Substitutions in a nanobody designed against an alpha/beta hydrolase

The target was an alpha/beta hydrolase from Pseudomonadota: MTTNVLIVPGYHGSGEAHWQSWLQARLPHARRVDGIDWETPALFDWAQAIILNLARSSAPTILVAHSFGCLASALAIAHRPQSVAGAILVAPADPERFGVSGTRDHSYPQADSIARFLPERRLEIRGLMVGSRNDPWMKLPHAHAWATRWGLSFHDAGAVGHINTDSGFGPWPWIEQLTEALGNRIIQQRPVTHWQHRSYRYDLINKPIGAQRLLYA

The starting nanobody, numbered sequentially along its chain, was: QVQLQESGGGSVQPGGSLTLSCAASGYRAILPFTGWFRQAPGKENEGVAAISASGRQKTYADSVKGRFTISRDNAKDTVYLRMNSLKPEDTAIYYCASSSFFTFDWDDFQYWGQGTQVTVSS

Co-folded model of the target and the binder:
């Protein structure tokens, strides 16, 4: 297996008993994203950190994210689609709970939730979103709607809370098997020779023409 | 598309202060970076200060460090440039600009305001 795995925790991070820490210990090519302040759920800062972590390797990467990390991962994927071969987004947090600088202040009238800054289109990668029927951070139909928008398969895990340590998710063989299966699927689709076909050509997105600071649409 | 409107320009004596404001509006009014650029007569545009969407990353040109402060108020979708200890060489048209790129680069700003004049003269 040559596919990297990048673990992306949510708000407050993932402690030693969390399923993400268990998974990281089981997979030899898994690492945890660095450069994030886990106590400050700032979408753009987290997406930047994920993008910088993805830039460290040319090998395809699977993102395995939880909660707020799912939202930041989606935004990072939209920015660097060639770096991400797949994603598993577990128990995404509701973007309406967050503003640009962190959690939403109730006294912040007409505060823009981060929902309007998340990708509006398919992410064009293989992926699965896992939802929970009684997740206090996200209603199941809303998670399903985001999965549909992003072109991800959706798995209803039942009434399993936020899918964290408190809801009983430490060792989790299912997530390990899923991550390995996704990695095997990605490897089977990559050619062994250098690639000139559209399915492996990265679409090079030219830098926007706005380099002239006074020329603006 | 984001729209940017500067205000707060004007004339001051050397040593004086001004605060520029950049109000953003439109779809996705907050982008990963917002910054201030300036163009003095006969000179090229130069980056002055930039701030990330969260406000936690700030960058300043060497010529303004210690004198200028960039800040933002995301409740108002507004970025501020407080300019203290102004010098004649700070005279320029100041432009607010924003970038949709998640990595900072002075050359990667796509959306621009109309500019506001700052004049520092005795």
């Amino acid at each position: 297996m040559t596919t990297n795995v990048l673990i992306v925790p949510g708000y407050h991070g993932s402690g030693e008993a969390h399923w993400q820490s268990w998974l990281q210990a089981r997979l030899p090519h898994a690492r945890r994203v660095d450069g994030i302040d886990w106590e400050t759920p700032a979408l753009f800062d987290w997406a930047q950190a994920i993008i910088l972590n993805l830039a460290r390797s040319s090998a395809p990467t699977i993102l395995v994210a939880h909660s707020f990390g799912c939202l930041a991962s989606a935004l990072a994927i939209a920015h660097r689609p060639q770096s991400v071969a797949g994603a598993i987004l577990v128990a995404p947090a509701d973007p309406e709970r967050f503003g640009v600088s962190g959690t939403r202040d109730h006294s912040y009238p007409q505060a823009d939730s981060i929902a309007r800054f998340l990708p509006e289109r398919r992410l064009e990668i293989r992926g699965l979103m896992v939802g929970s029927r009684n997740d206090p951070w996200m209603k199941l139909p809303h998670a399903h709607a985001w999965a549909t928008r992003w072109g991800l398969s959706f798995h209803d895990a039942g009434a399993v809370g936020h899918i964290n340590t408190d809801s009983g998710f430490g060792p989790w063989p299912w997530i390990e098997q899923l991550t390995e299966a996704l990695g095997n699927r990605i490897i089977q689709q990559r050619p062994v020779t250098h690639w000139q076909h559209r399915s492996y050509r990265y679409d090079l997105i030219n830098k926007p023409i706005g380099a002239q600071r006074l020329l603006y649409a | 598309q984001v729209q940017l409107q500067e205000s707060g320009g004007g004339s001051v004596q050397p040593g004086g202060s001004l605060t520029l404001s950049c109000a953003a509006s439109g779809y996705r009014a907050i982008l990963p970076f917002t910054g201030w650029f300036r163009q003095a007569p006969g000179k090229e545009n130069e980056g002055v200060a930039a701030i990330s969407a969260s406000g936690r990353q700030k960058t300043y040109a060497d010529s303004v460090k210690g004198r200028f402060t960039i800040s933002r108020d995301n409740a108002k979708d507004t970025v501020y440039l407080r300019m203290n200890s102004l010098k004649p060489e700070d005279t320029a048209i100041y432009y607010c600009a924003s970038s949709s790129f998640f990595t900072f680069d002075w050359d990667d700003f796509q959306y621009w305001g109309q500019g506001t004049q700052v004049t520092v003269s005795s």

Every structure and every effect on binding described here came from computation, not from experiment.

1. The binder substitution p.Ala53Leu was evaluated for its effect on binding, and the prediction was unfavorable. Ala53, in CDR2, rested against target Phe44. Leucine kept that contact and also reached target Phe117, but the nanobody shifted and its Ile30 lost touch with target Val100. The extra bulk probably cost more in overall fit than it gained locally. The starting design remained the current lead.

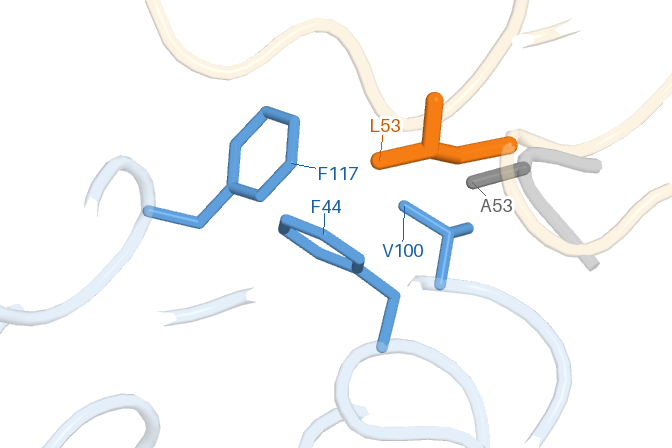
The site of p.Ala53Leu, with the old side chain in gray, the new one in orange, and target Phe44, Val100 and Phe117 in blue. The close-ups each come from a single predicted structure, whose polar contacts are dashed; some don't hold up in repeat predictions, and the text doesn't count them.

2. For binding to the target, the combination of p.Tyr27Phe, p.Phe33Val and p.Phe101Tyr was predicted to be highly detrimental. In CDR1, Tyr27 had lain against target Glu120 and hydrogen-bonded to it, while Phe33 grazed target Gln48. Phe101 in CDR3 only brushed target His79. The variant could not be placed reliably on the target. Losing the Tyr27 hydroxyl or the Phe33 ring may have contributed, but the three effects could not be separated.

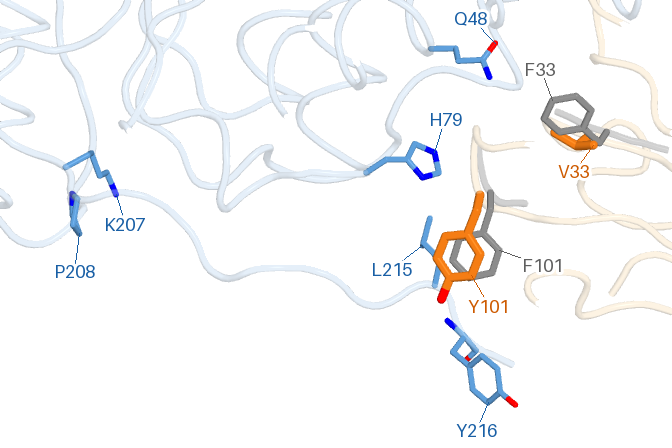
The substitutions p.Phe101Tyr and p.Phe33Val, with target residues including Gln48, His79 and Leu215.

3. The modelled effect of p.Arg28Tyr, p.Phe33Val and p.Arg56Lys, judged against the current lead, was a large reduction in binding. Arg28 in CDR1 had hydrogen-bonded to the backbone of target Arg116 and Leu118 and leaned on target Phe117. Arg56 in CDR2 had touched target Thr40, formed a salt bridge with target Asp45 and hydrogen-bonded to the backbone of target Ser101. No dependable complex emerged, perhaps partly because neither tyrosine nor lysine reproduces arginine's spread of hydrogen-bond donors.

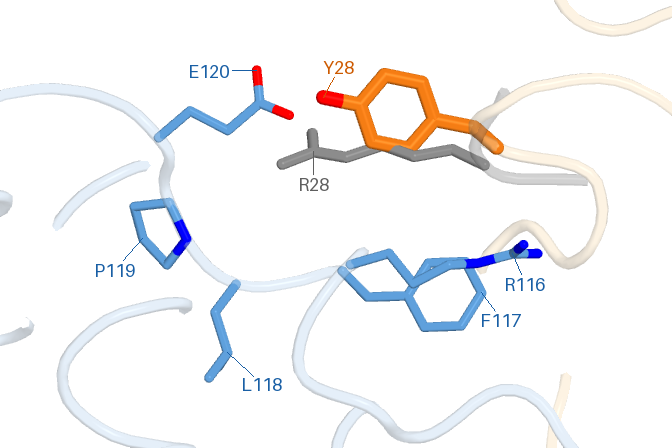
The substitution p.Arg28Tyr, overlaid on the earlier pose, with target Arg116, Phe117 and Leu118.

4. Adding p.Ala53Val, p.Ser54Ala and p.Tyr111Phe to the binder was expected to make binding much weaker. Alanine removed the CDR2 hydroxyl available for the hydrogen bond from Ser54 to target Asp45, and valine put a branched side chain where Ala53 had met target Phe44. Tyr111 in CDR3 had no consistent target contact. Either CDR2 change was a plausible cause, although the variant's pose was too uncertain to tell.

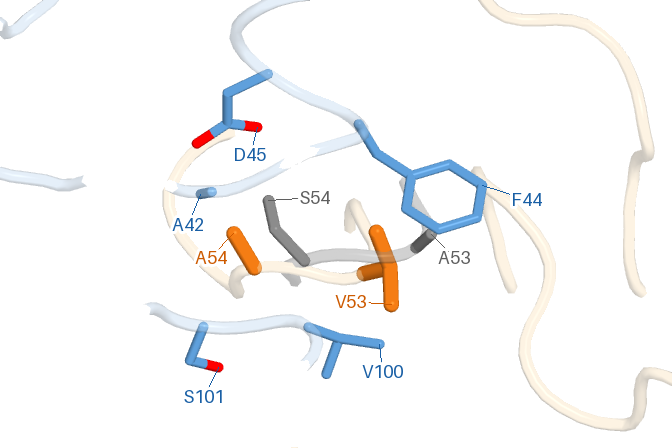
The substitutions p.Ser54Ala and p.Ala53Val, with target Phe44, Asp45 and Ser101.

5. When p.Phe33Leu was evaluated alone, the computed call on binding was unfavorable. Binder Phe33 had only skimmed target Gln48, and leucine made no lasting contact at all. The nanobody moved, bringing its Arg28 against target Glu120, without net benefit. A large aromatic residue at position 33 may therefore have helped support the binding loops, despite doing little at the interface itself.

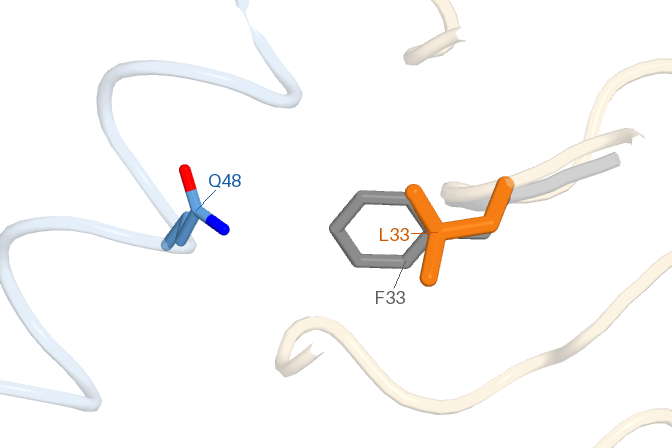
The substitution p.Phe33Leu, shown with target Gln48.

6. For predicted binding, p.Arg28Gly, p.Ala53Gly and p.Asp107Tyr together were severely detrimental. The glycines removed the side chains that had met target Phe117, its neighboring backbone and target Phe44, while Asp107 in CDR3 had no regular partner on the target. No convincing pose was found. Glycine also loosens a loop, so both lost contacts and added flexibility may have mattered.

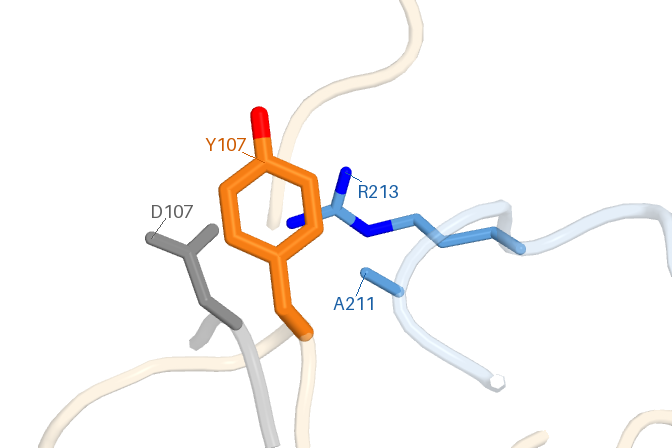
The substitution p.Asp107Tyr, overlaid on the earlier pose, with target Ala211 and Arg213.

7. The effect of p.Ile30Lys, relative to the current lead, was a steep reduction in predicted binding. Ile30 in CDR1 had nestled against target Val100 and Phe117, and with lysine there the binder had no reliable placement. Burying a charge against nonpolar side chains strips away its water without supplying a partner. This single substitution thus suggested that the patch needed a hydrophobic residue.

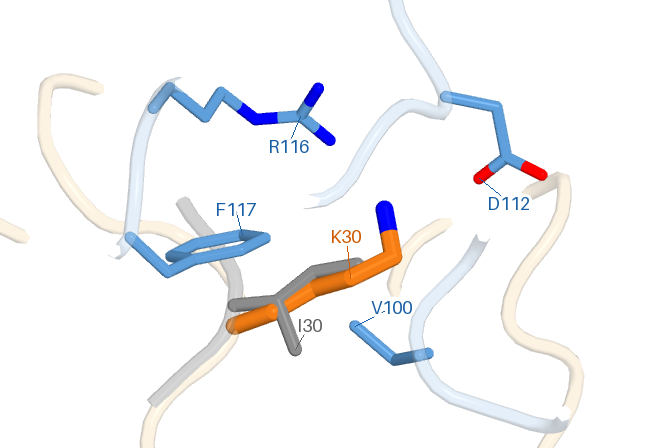
The substitution p.Ile30Lys, with target Val100, Asp112, Arg116 and Phe117.

8. Introducing p.Arg28Asp, p.Ala29Asp and p.Ala53Trp was predicted to weaken binding greatly. Aspartate could not donate the hydrogen bonds that binder Arg28 had made to the target backbone, and a second acid replaced Ala29, a CDR1 residue at the edge of target Phe117. Tryptophan demanded far more room than Ala53 beside target Phe44. Any of these might explain why the variant lacked a credible pose.

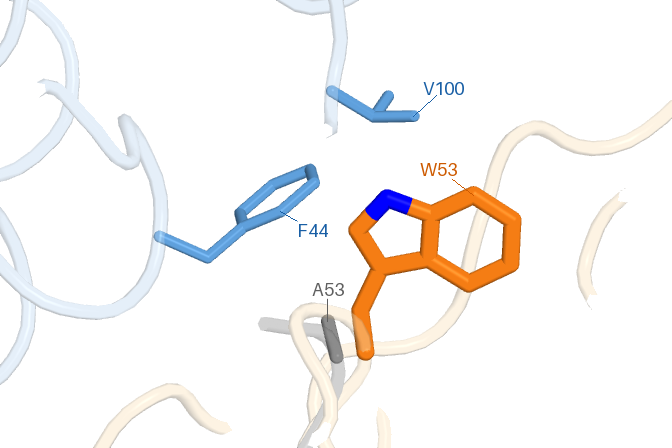
The substitution p.Ala53Trp, with target Phe44 and Val100.

9. A variant with p.Arg28Val, p.Phe102Thr and p.Asp108Gln was assessed for binding, and the prediction was strongly unfavorable. Phe102 in CDR3 had sat among the target's helical residues Phe44, Ala47, Gln48, Ile51, Leu75 and His79, with its backbone hydrogen-bonded to that glutamine. Binder Asp108 had no persistent contact. The new complex could not be modelled with confidence. Threonine was probably too small for this largely nonpolar pocket, but the simultaneous loss of binder Arg28 prevented a firm assignment.

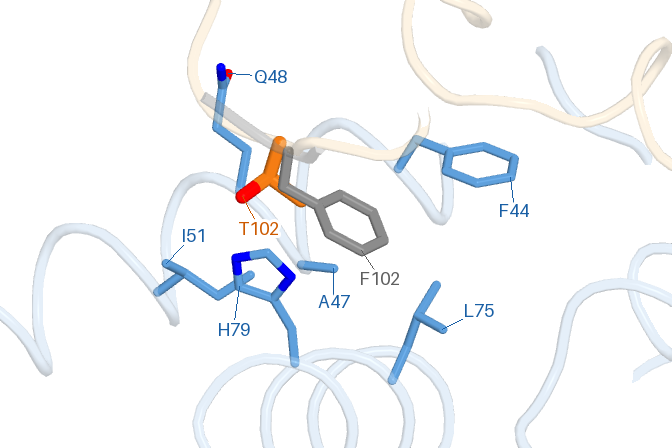
The substitution p.Phe102Thr, overlaid on the earlier pose, with target Phe44, Gln48, Ile51 and Leu75.

10. For binding to the target, p.Phe109Tyr was computed to be highly detrimental. Phe109 in CDR3 had made no stable target contact, yet adding a hydroxyl left the binder without a trustworthy pose. The contacts did not explain this result, though an effect on the loop's own shape was possible.

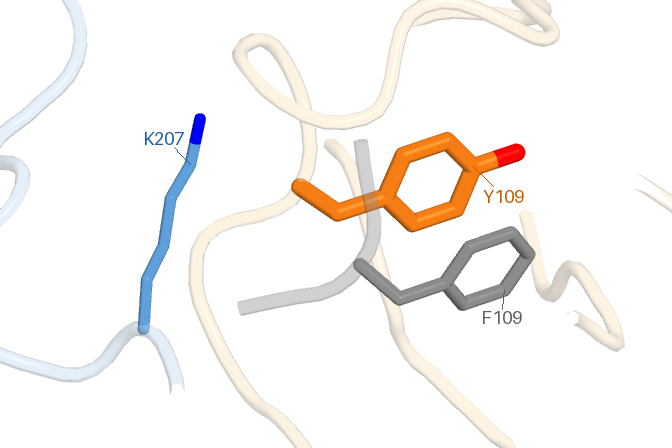
The substitution p.Phe109Tyr, shown with target Lys207.

11. The joint effect of p.Tyr27Arg, p.Ser54Ile and p.Arg56Gln, compared with the current lead, was a large fall in modelled binding. All three binder positions had engaged acidic target residues: Tyr27 met Glu120, while Ser54 and Arg56 shared Asp45. Isoleucine's side chain cannot hydrogen-bond and glutamine cannot form a salt bridge, so the hold on Asp45 may have suffered. No well-defined pose was available to check this.

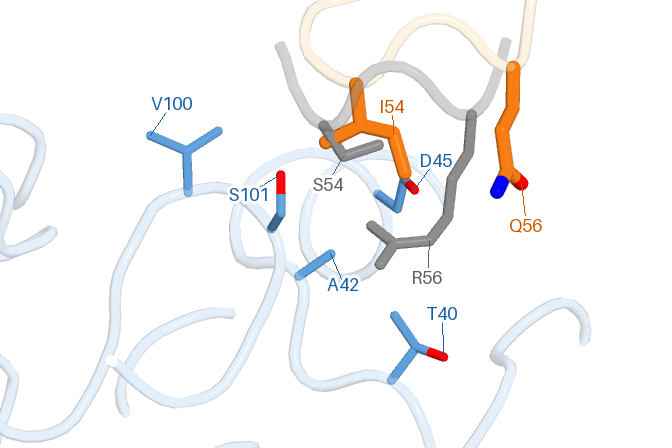
The substitutions p.Ser54Ile and p.Arg56Gln, with target Thr40, Asp45 and Ser101.

12. Adding p.Phe33Trp, p.Arg56His and p.Phe104Pro was expected to make binding tighter. Binder His56 hydrogen-bonded to target Asp45, giving up arginine's salt bridge and its contacts with target Thr40 and Ser101. Trp33 in CDR1 and Pro104 in CDR3 both met target Leu215, whereas the phenylalanines had made little or no contact. The pose changed, and binder Thr59 and Trp106 also gathered against Leu215. This nonpolar cluster may have supplied the gain, but no single substitution could be credited. All three were carried forward in the current lead.

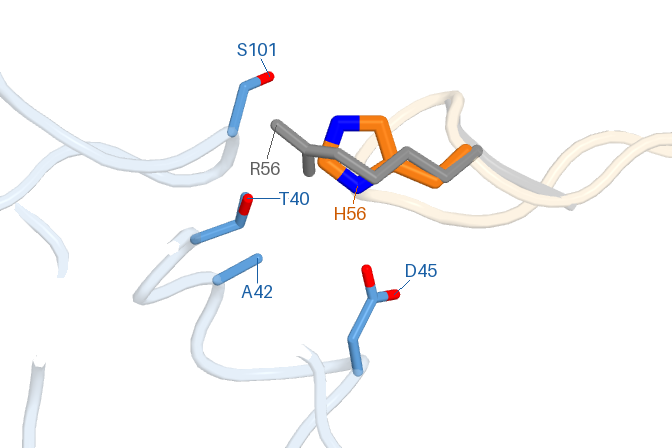
The substitution p.Arg56His, with the old binder overlaid on the new pose, beside target Thr40, Asp45 and Ser101.

13. The substitution p.Ala53Asp was evaluated next, and the call on predicted binding was strongly unfavorable. Binder Ala53 still lay against target Phe44 in the current lead, and the aspartate variant found no clear placement. A carboxylate was probably a poor match for that aromatic surface, and nearby target Asp45 may have added repulsion.

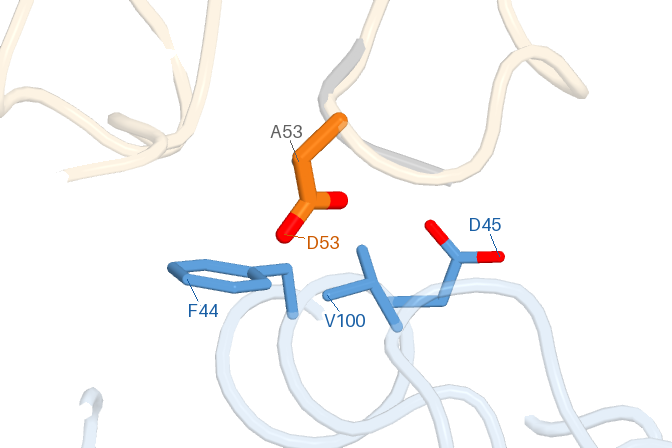
The substitution p.Ala53Asp, overlaid on the earlier pose, with target Phe44, Asp45 and Val100.

14. For modelled binding, p.Tyr27Asn, p.Ile30Trp and p.Pro104Thr together were very detrimental. Binder Tyr27 had hydrogen-bonded to target Glu120, Ile30 had covered target Val100 and Phe117, and Pro104 had touched target Leu215. Asparagine may have been too short, or tryptophan too bulky despite being hydrophobic. With three changes and an unreliable pose, the cause stayed open.

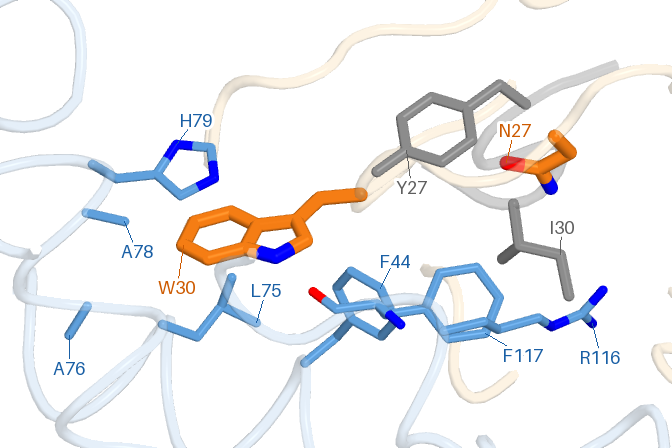
The substitutions p.Ile30Trp and p.Tyr27Asn, overlaid on the earlier pose, with target Phe44, Leu75, His79, Arg116 and Phe117.

15. The effect of p.Phe101Asn, judged against the current lead, was an improvement in predicted binding. Binder Phe101 had by then come to rest on target Asp203, whereas asparagine made no sustained contact. The nanobody resettled so that its Arg28 lay against target Phe117 again, while its Thr59, Pro104 and Trp106 left target Leu215. Removing a nonpolar ring from beside an acid may have permitted a better overall fit, even at the price of other contacts. This variant became the current lead.

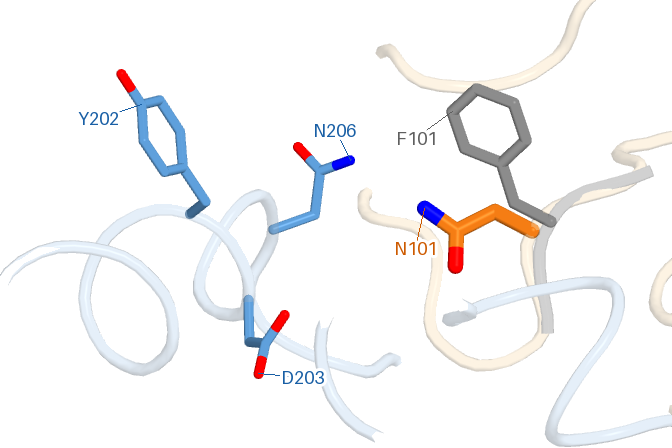
The substitution p.Phe101Asn, with target Tyr202, Asp203 and Asn206.

16. Adding p.Thr103Val was expected to leave binding essentially unchanged. Thr103 in CDR3 touched target Leu52, and the similarly shaped valine did the same, suggesting that this contact did not need a hydroxyl. The pose moved, and a salt bridge between binder framework Asp77 and target Arg116 was lost. The substitution was not kept.

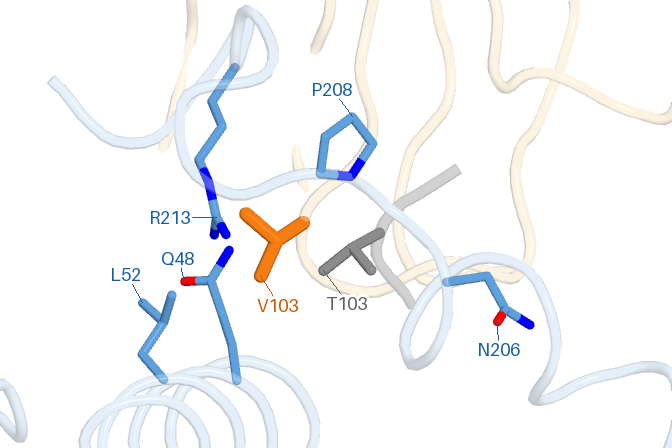
The substitution p.Thr103Val, with target residues including Gln48, Leu52 and Pro208.

17. When p.Leu31Gln was evaluated for binding, the prediction was neutral. Leucine and glutamine at this CDR1 position both made only glancing contact with target Phe44, although the pose shifted. The side chain was probably too peripheral for its polarity to matter much. The current lead was retained.

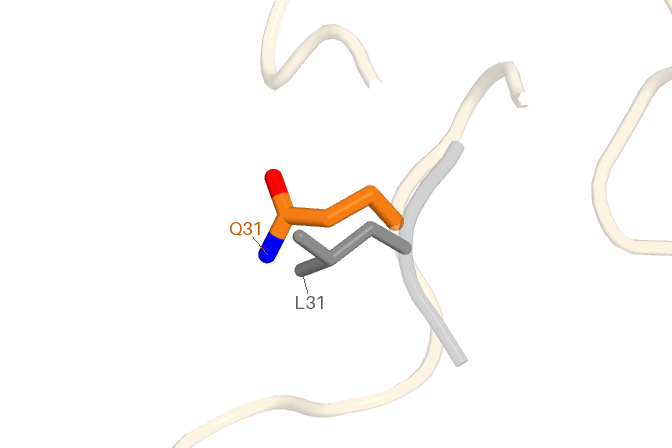
The substitution p.Leu31Gln, with no target residue near enough to be drawn.

18. For binding to the target, p.Arg28Val, p.Ala53Ile and p.Phe102Gly were predicted to be severely detrimental. Valine could not supply Arg28's hydrogen bonds to the target backbone, isoleucine added bulk beside target Phe44, and glycine removed the ring that had occupied the target's helical pocket. No reliable complex was obtained. Each change was a plausible liability, and their shares could not be separated.

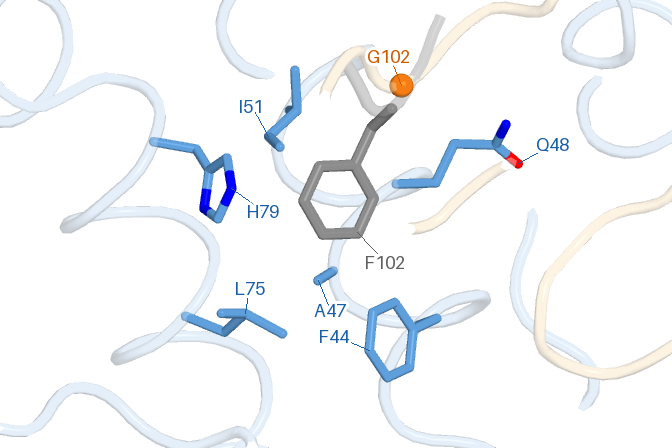
The substitution p.Phe102Gly, overlaid on the earlier pose, with target Phe44, Gln48, Ile51 and Leu75.

The best design overall carried p.Phe33Trp, p.Arg56His, p.Phe101Asn and p.Phe104Pro, and its predicted binding was far better than that of the starting nanobody.

Its sequence was: QVQLQESGGGSVQPGGSLTLSCAASGYRAILPWTGWFRQAPGKENEGVAAISASGHQKTYADSVKGRFTISRDNAKDTVYLRMNSLKPEDTAIYYCASSSNFTPDWDDFQYWGQGTQVTVSS

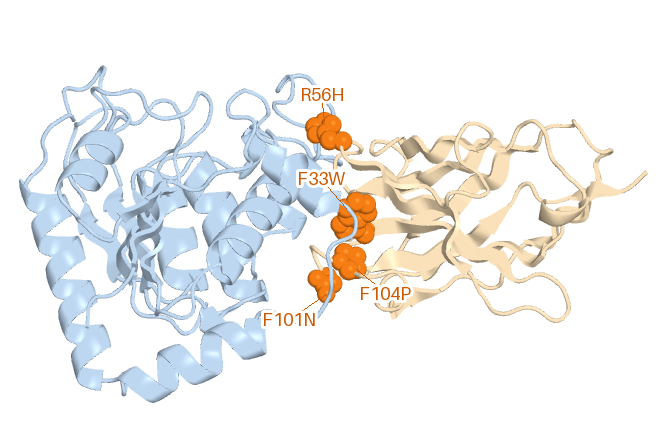
The whole final complex, with the target in pale blue, the binder in pale orange and the side chains that differ from the start as orange spheres.

The predictions favored a binder with closely fitted nonpolar side chains. In the confidently modelled final complex, binder Phe102 occupied the pocket around target Phe44, Ile51 and Leu75, although it was never substituted alone. Binder Pro32 and Ala53 covered target Phe44, and binder Ile30 met target Phe117. Single substitutions supported a small nonpolar residue at position 53 and a hydrophobic one at 30, while threonine or valine at 103 suited target Leu52.

Around this core, the favored design offered polar partners. Its Tyr27 met target Glu120, Arg28 the backbone of target Arg116 and Leu118, Ser54 and His56 target Asp45, Gln57 target Gln48, and Asp77 target Arg116. Within the binder, asparagine was preferred to phenylalanine at 101, and Trp33, His56 and Pro104 were supported only as a set. Contact with target Leu215 appeared dispensable.

The predictions argued against lysine at binder position 30, leucine or aspartate at 53, leucine at 33 and tyrosine at 109. They also favored preserving binder Tyr27, Arg28, Ser54 and Phe102, since every variant that replaced one fared much worse, though always in the company of other substitutions.